A tyrosine sits on a beta strand with acidic side chains on either side of it, and that is the surface we are looking at. It belongs to a bacterial DUF2283 domain-containing protein, and our binder is a nanobody.

Here is the target: MKLEYDAEADAAYIRLSDKLSHQTEEESDVCIVDYDEKGHVVAIELLSVFGFAGTSLYALVQKGLLSSENAESLLRELRNALVTA

And here is the starting nanobody: QVQLQESGGGLVMTGGSLRLSCAVSGRTYVGYIIAWFRQAPGKEREFVSGMRGINDETYSADSVKDRFTISRDKTKNTVYLQMNSLKPEDTAVYYCAAYRLGTVDGIPDASAYAYWGQGTQVTVSS

Predicted starting complex, target first:
């Protein structure tokens, strides 16, 4: 799991897998998800991270697309990125 | 859905400069790579230069990296290719292409790109 944060755009790009993206869906106005051919999540793009990262990640947890453990780990990384940005 | 439109091609003398534009229609996402490819008659498309949306990392082919510069204007959703010190070997149709970055750290080859512009002709005369 690899996270990149762009402070100028307030956006994050999260890779969960080395598999190719087969399909991209806007799950919300601030959460874009890439899926492989089998429908598994391979990447997540978060917009407006300062205001909406938690809401976006926990919505994916509620849909069964992301584990709660992974969502908490990602939020810790994002909080650290926001402090150092 | 992403749509791409190139402009700025034309005829130029050896040693001259051109600036190509790639207008990107649709919502800009940091997860896209926008890249320039070129194709001379009878040859395969070759990578020229590309840019990741996240943190604006850039990549260029060795043959052009000291002459061509890729950049973007985030407010216009436009990617540029500044071509300096042009040579006859640079004559080609130049294409802008987009790839949704999901799994690869670098620039994938042409077969990975899902979205392509129509191309713009660059002709460099002696």
């Amino acid at each position: 799991m690899k996270l990149e944060y762009d402070a100028e755009a307030d956006a994050a790009y999260i890779r969960l897998s080395d598999k190719l993206s087969h399909q991209t869906e806007e799950e919300s106005d601030v959460c874009i998800v890439d899926y492989d051919e089998k429908g598994h999540v391979v990447a997540i793009e978060l917009l407006s991270v300062f205001g909406f990262a938690g809401t976006s990640l926990y919505a994916l947890v509620q849909k069964g697309l992301l584990s709660s453990e992974n969502a908490e780990s990602l939020l810790r990384e994002l909080r650290n990125a926001l402090v150092t940005a | 859905q992403v749509q791409l439109q190139e402009s700025g091609g034309g005829l130029v003398m050896t040693g001259g400069s051109l600036r190509l534009s790639c207008a990107v229609s649709g919502r800009t996402y940091v997860g896209y790579i926008i890249a320039w490819f070129r194709q001379a008659p009878g040859k395969e498309r070759e990578f020229v230069s590309g840019m990741r949306g996240i943190n604006d990392e850039t990549y260029s082919a060795d043959s052009v990296k000291d002459r061509f510069t890729i950049s973007r204007d985030k407010t216009k959703n436009t990617v540029y290719l500044q071509m300096n010190s042009l040579k006859p070997e640079d004559t080609a149709v130049y294409y802008c292409a987009a790839y949704r970055l999901g799994t690869v750290d670098g620039i994938p080859d042409a077969s990975a790109y899902a979205y392509w512009g129509q191309g713009t002709q660059v002709t460099v005369s002696s």

The structures and outcomes all come from computation, so experiments could tell a different story. Numbering runs sequentially along each chain, with no antibody scheme.

That tyrosine is the target's Tyr13. To one side lie Glu4, Asp6 and Glu8, facing the nanobody's CDR2 and framework. To the other lie Glu26, Asp34 and Glu45, facing CDR1 and CDR3. Each mutant is compared with the baseline, the best design so far. Swapped residues always belong to the nanobody, and the partners they touch belong to the target.

We begin with R27K in CDR1. Arg27 forms a salt bridge with Glu26, and it leans on Asp29 and hydrogen-bonds to its backbone. The swap is predicted to be neutral, so the baseline stays. Lysine keeps the bridge and lets go of Asp29, which suggests that this contact is dispensable.

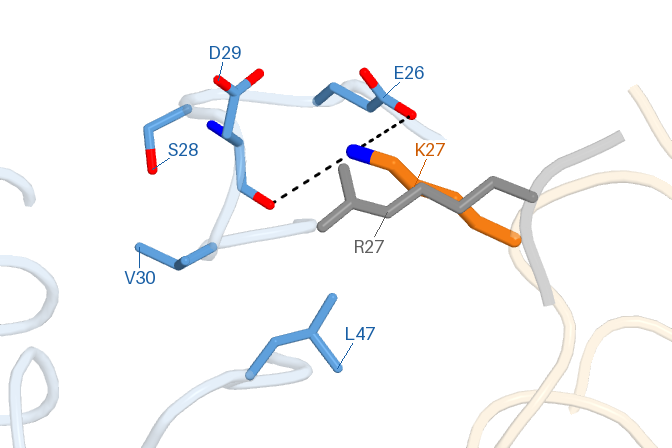
R27K near the target's Glu26 and Asp29, with the old side chain gray, the new one orange and target residues blue. These views use one predicted model apiece and draw its polar contacts as dashes; the text counts only contacts that most of the models share.

Now take R27I, I54N, L101I and T103G together. Besides Arg27's hold on Glu26, these involve Ile54 against Glu4 and Asp6, Leu101 against Tyr13, and Thr103 against Asp18 and Leu20. This mutant is predicted to bind more weakly. It has no reliable docked position, and with changes in every CDR we cannot single out a cause.

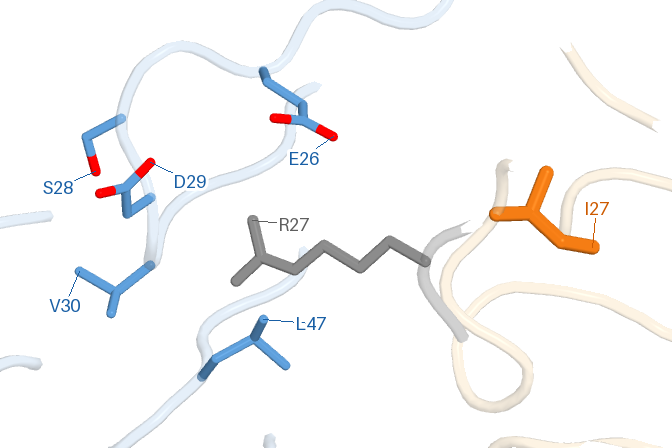
R27I, overlaid on the baseline pose, near the target's Glu26 and Asp29.

Next come I54R, R100N, L101I and T103Y. The position new to us is Arg100 in CDR3, which rests on Asp34 and forms salt bridges with both Asp34 and Glu45. The set is predicted to be deleterious, and the model cannot place the nanobody with confidence. Losing the charge between those acids is plausible as a cause, though the other swaps may contribute.

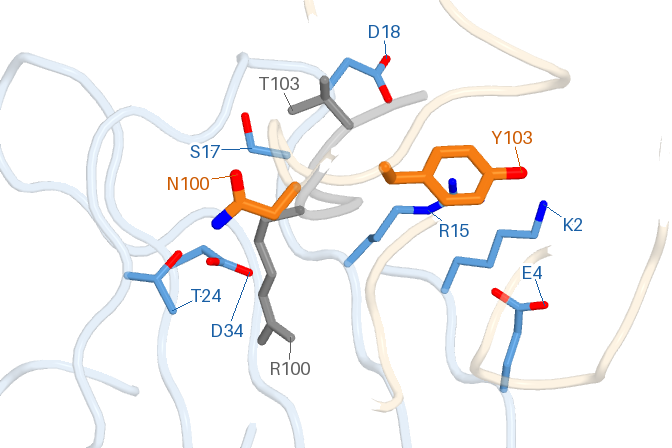
R100N and T103Y, overlaid on the baseline pose, with the target's Arg15, Asp18, Thr24 and Asp34.

G31R and G102S replace two glycines. Gly31 hydrogen-bonds to Glu45 through its backbone, while Gly102 only grazes Tyr13, Ser21 and their neighbours. Weaker binding is predicted, with no settled pose. Perhaps there is little room for a side chain where a loop runs so close to the target.

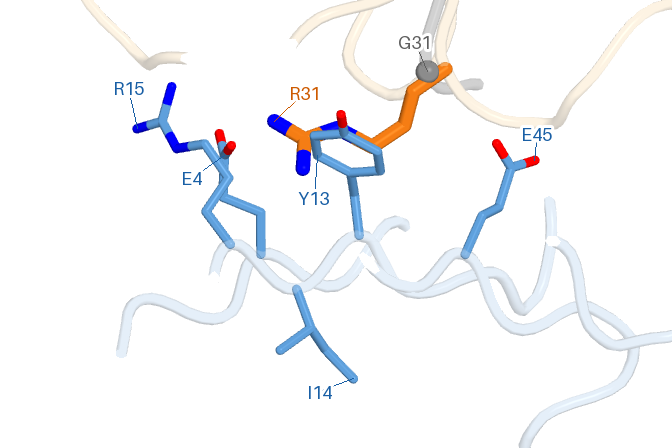
G31R, overlaid on the baseline pose, near the target's Tyr13 and Glu45.

What about R100W with D105G? Arg100 holds its pair of acids, and Asp105 forms salt bridges with Lys2 and Arg15. The prediction is again deleterious, and the docking is uncertain. Tryptophan offers plenty of surface but no charge to answer the carboxylates, although both swaps remove salt bridges.

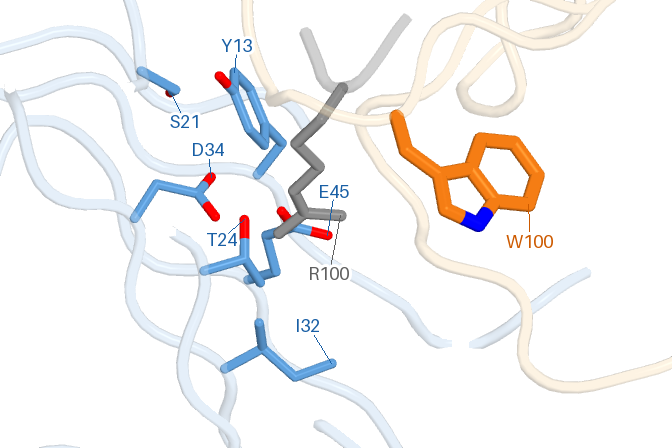
R100W among the target's Tyr13, Asp34 and Glu45.

The next mutant combines R27F, Y29I, G31D and R100H. Tyr29 only brushes Glu45, while the other positions supply the polar links to Glu26, Asp34 and Glu45. It is predicted to bind more weakly, and no dependable complex emerges. Removing arginines while adding an aspartate probably suits this acidic surface poorly.

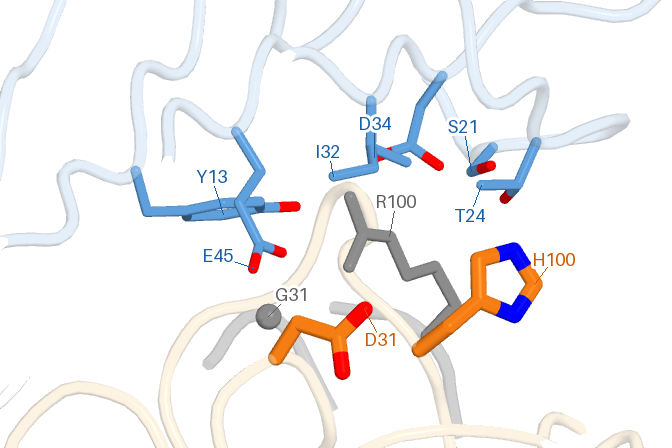
R100H and G31D, overlaid on the baseline pose, near the target's Asp34 and Glu45.

Now a single swap, R100K, at the residue bridging Asp34 and Glu45. Binding is predicted to be weaker, and the pose is no longer trustworthy. So positive charge alone appears insufficient. Arginine's broad, flat guanidinium group can donate hydrogen bonds in several directions, and lysine's compact amine may be unable to serve both acids as well.

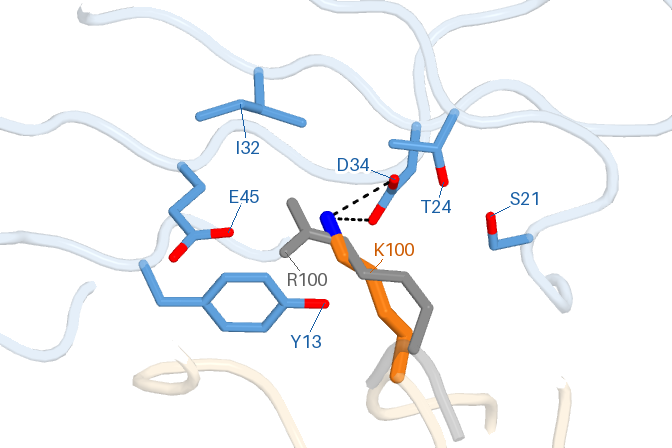
R100K with the target's Thr24, Asp34 and Glu45.

R27N and G102E return us to the Glu26 salt bridge and the glycine near Ser21. Predicted binding is about the same, and we keep the baseline. Asn27 hydrogen-bonds to Glu26 and Glu102 rests on Leu20, so neither original residue seems essential in this pose. The nanobody's Asp105 also loses its salt bridges, while its Arg72 and Lys74 gain bridges to the target's Asp6, which may compensate.

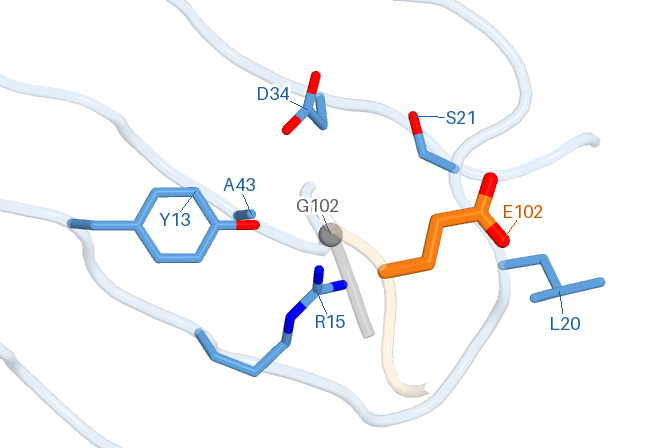
G102E near the target's Arg15, Leu20 and Ser21.

Consider I54R with G102K, replacing the isoleucine on Glu4 and Asp6 and that same glycine. The pair is predicted to be deleterious and yields no convincing pose. Adding positive charge to face an acidic target is no guarantee. Arginine may fit badly at position 54, or lysine may be repelled by the target's nearby Arg15.

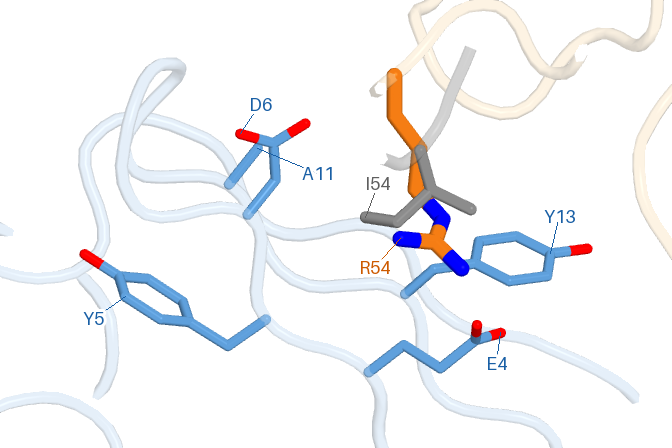
I54R, overlaid on the baseline pose, near the target's Glu4, Asp6 and Tyr13.

Then we have Y29H, V30W, G31K and R100Y. All the old residues meet Glu45, and Val30 also sits on Ala11. This mutant is predicted to bind more weakly, with its placement unresolved. Losing Arg100 could be enough, and the bulkier CDR1 may add crowding.

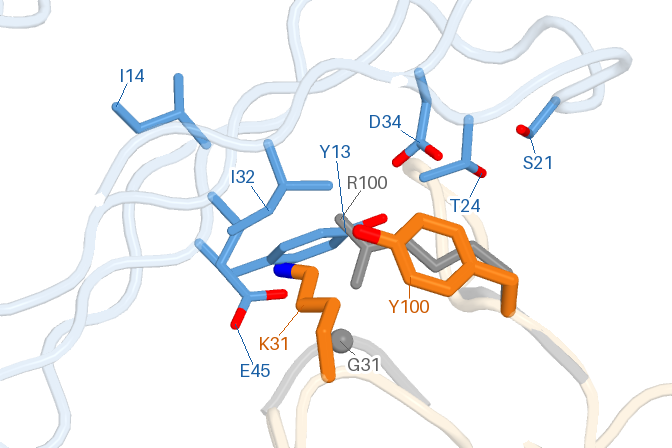
R100Y and G31K, overlaid on the baseline pose, near the target's Tyr13, Asp34 and Glu45.

Y99I changes a CDR3 residue that makes only glancing contact with Leu20. It is predicted to bind far more tightly, and it becomes the baseline. Yet Ile99 makes no lasting contact with the target. Instead, the nanobody's Gly102 gains a backbone-to-backbone hydrogen bond with Ser21, Asn55 hydrogen-bonds to Glu4, and Ile54 reaches Ala12, while Asp105 gives up its salt bridges. The effect looks indirect, perhaps because a smaller, beta-branched residue lets CDR3 settle differently.

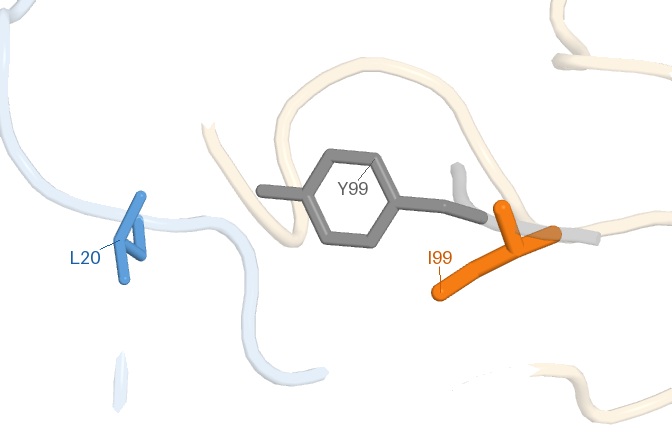
Y99I and the target's Leu20.

On that background we try L101I and T103F. Leu101 lies against Tyr13 and hydrogen-bonds to it through its own backbone, and Thr103 now just skims Leu20 and Ser21. The pair is predicted to be beneficial, and both swaps are carried forward. Ile101 preserves the Tyr13 contacts, while Phe103 spreads across Ser21, His22 and Gln23. That new surface for an aromatic ring is the likelier explanation, though the swaps are not tested separately.

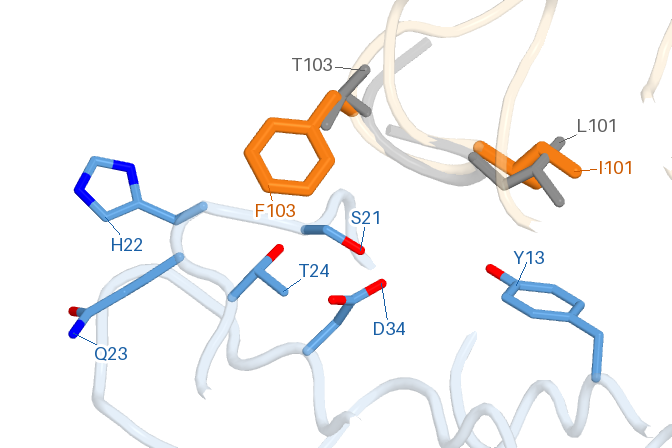
T103F and L101I with the target's Tyr13, Ser21, His22 and Gln23.

Next are T28S, N55D, I101A and D105Y. Here Thr28 touches Leu47, Asn55 bonds to Glu4, Ile101 covers Tyr13, and Asp105 hardly reaches Leu20. Much weaker binding is predicted. The nanobody shifts, with Ser28 meeting Asp6, Asp55 pairing with Lys2 and Tyr105 resting on Leu20. But Ala101 scarcely reaches Tyr13, and the salt bridges from the nanobody's Arg27 and Arg52 disappear. Too little bulk over Tyr13 and a new negative charge near Glu4 could both unseat it.

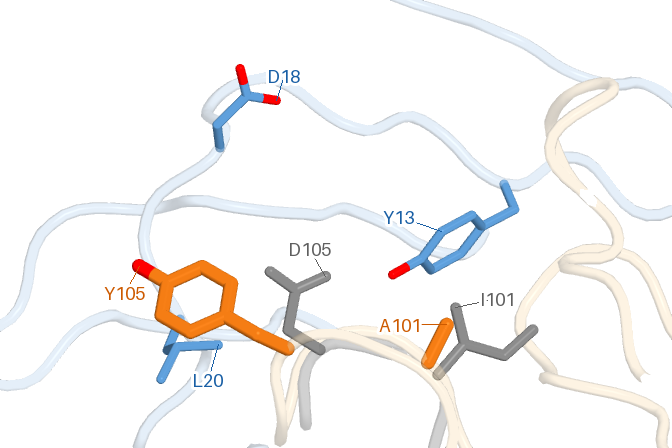
I101A and D105Y with the target's Tyr13, Asp18 and Leu20.

D109P alters a CDR3 residue with no persistent target contact. The swap is predicted to be strongly deleterious. Proline stays clear of the target too, but the pose moves. The nanobody's Gly102 and Phe103 lose Ser21 and its Asn55 loses Glu4, despite CDR1 gaining contacts with Ala11 and Glu45. Proline restricts the backbone, and in this particular loop sequence it may pull CDR3 out of position.

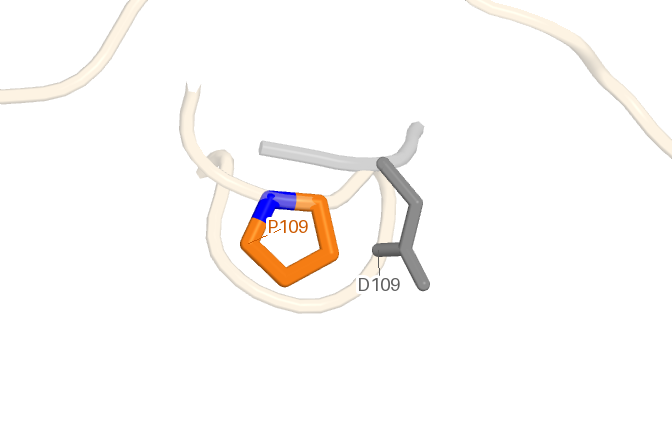
D109P, with no target residue close enough to be drawn.

Now look at R52K, R100H, G102L and F103L. The old residues provide salt bridges to Glu4, Asp34 and Glu45, the backbone bond to Ser21, and the ring along Ser21 to Gln23. This mutant is predicted to bind far more weakly, and no credible pose remains. Several anchors change at once, so their shares are unknown.

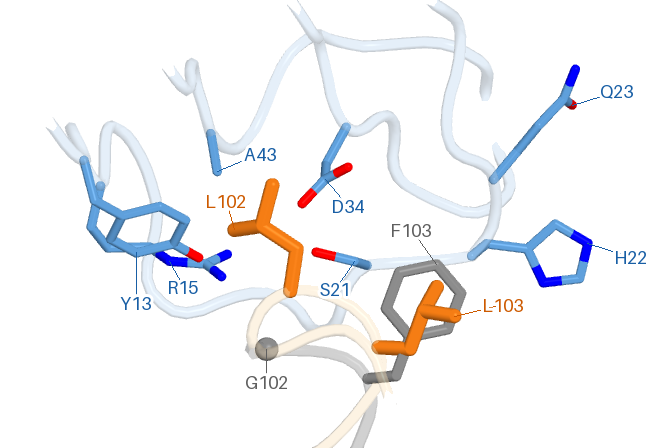
G102L and F103L, overlaid on the baseline pose, near the target's Ser21, His22 and Gln23.

F103Y, G106L, P108T and D109P all fall in CDR3. Phe103 lies along Ser21, His22 and Gln23, and the others have no steady partner. Tighter binding is predicted, and the whole set enters the baseline. Tyr103 keeps the ring's packing and adds hydrogen bonds to Thr24 and to the backbone of Gln23 and Thr24, an attractive explanation that no mutant isolates. The other new residues stay off the target. Notice that Pro109 is now accommodated, possibly because the neighbouring swaps, including removal of Pro108, change the loop's shape.

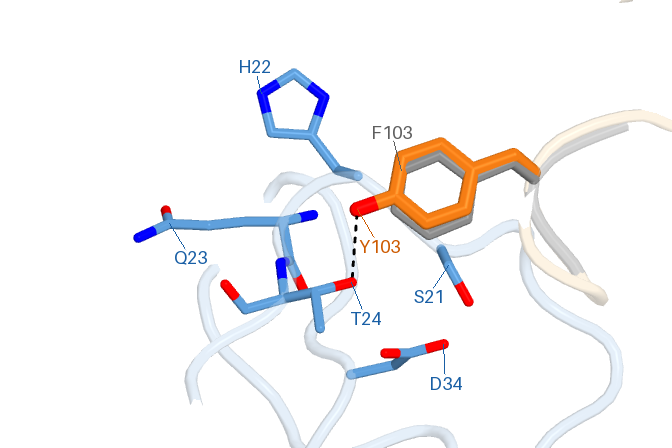
F103Y with the target's Ser21, His22, Gln23 and Thr24.

R27Q and N55Y replace the arginine paired with Glu26 and the asparagine bonded to Glu4. The pair is predicted to be strongly deleterious, leaving the docking in doubt. Position 27 accepts lysine and asparagine in earlier mutants, so suspicion falls on the bulky Tyr55, though the background has changed since then.

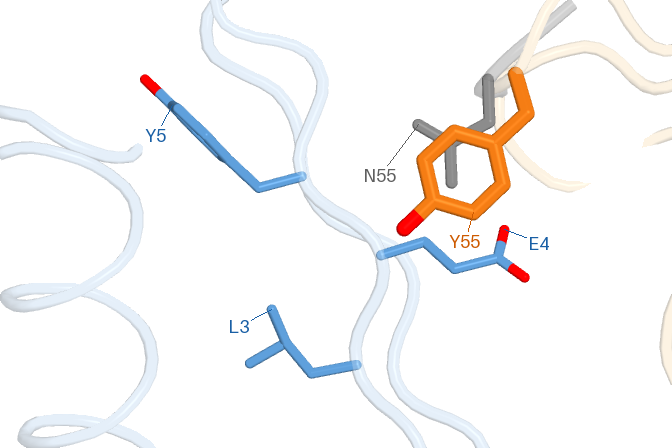
N55Y near the target's Leu3, Glu4 and Tyr5.

The best design overall therefore carries Y99I, L101I, T103Y, G106L, P108T and D109P, all in CDR3. Its interface is modelled with confidence, and it is predicted to bind far more tightly than the starting nanobody.

Here is its sequence: QVQLQESGGGLVMTGGSLRLSCAVSGRTYVGYIIAWFRQAPGKEREFVSGMRGINDETYSADSVKDRFTISRDKTKNTVYLQMNSLKPEDTAVYYCAAIRIGYVDLITPASAYAYWGQGTQVTVSS

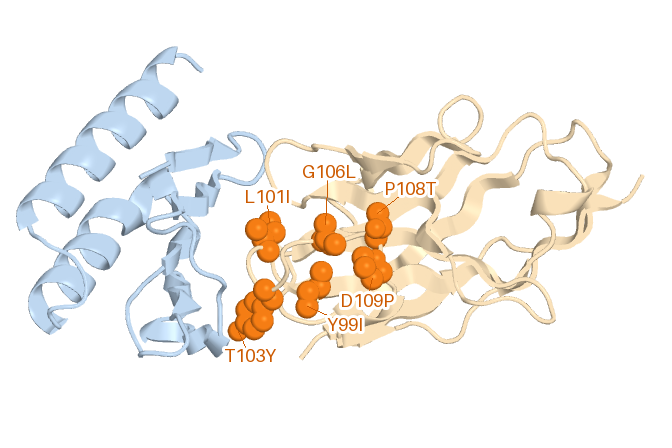
The final complex, with the target pale blue, the nanobody pale orange and the side chains that differ from the start as orange spheres.

So what does this target want? The predictions favor arginine at nanobody position 100, spanning the target's Asp34 and Glu45. They favor a branched hydrophobic residue at 101 over Tyr13, and an aromatic ring at 103 along Ser21 to Gln23, with tyrosine also reaching Thr24. Between them, Gly102 offers its backbone to Ser21. Isoleucine at 99 appears to support this arrangement from outside the interface.

Around that core, the favored design keeps the nanobody's Val30 and Gly31 against Glu45, with Ile54 and Asn55 by Glu4. Its Arg52, Arg72 and Lys74 answer the target's Glu4, Asp6 and Glu8. Position 27 seems content with more than one polar partner for Glu26, and Asp105's original salt bridges appear expendable.

The predictions argue against replacing Arg100, even with lysine. More tentatively, since these swaps come in groups, they discourage large or charged residues at 31, polar or charged ones at 54, an acid or a ring at 55, and alanine at 101. And they favor judging a proline in CDR3 together with its neighbours, because residues that never touch the target can still decide how the loop meets it.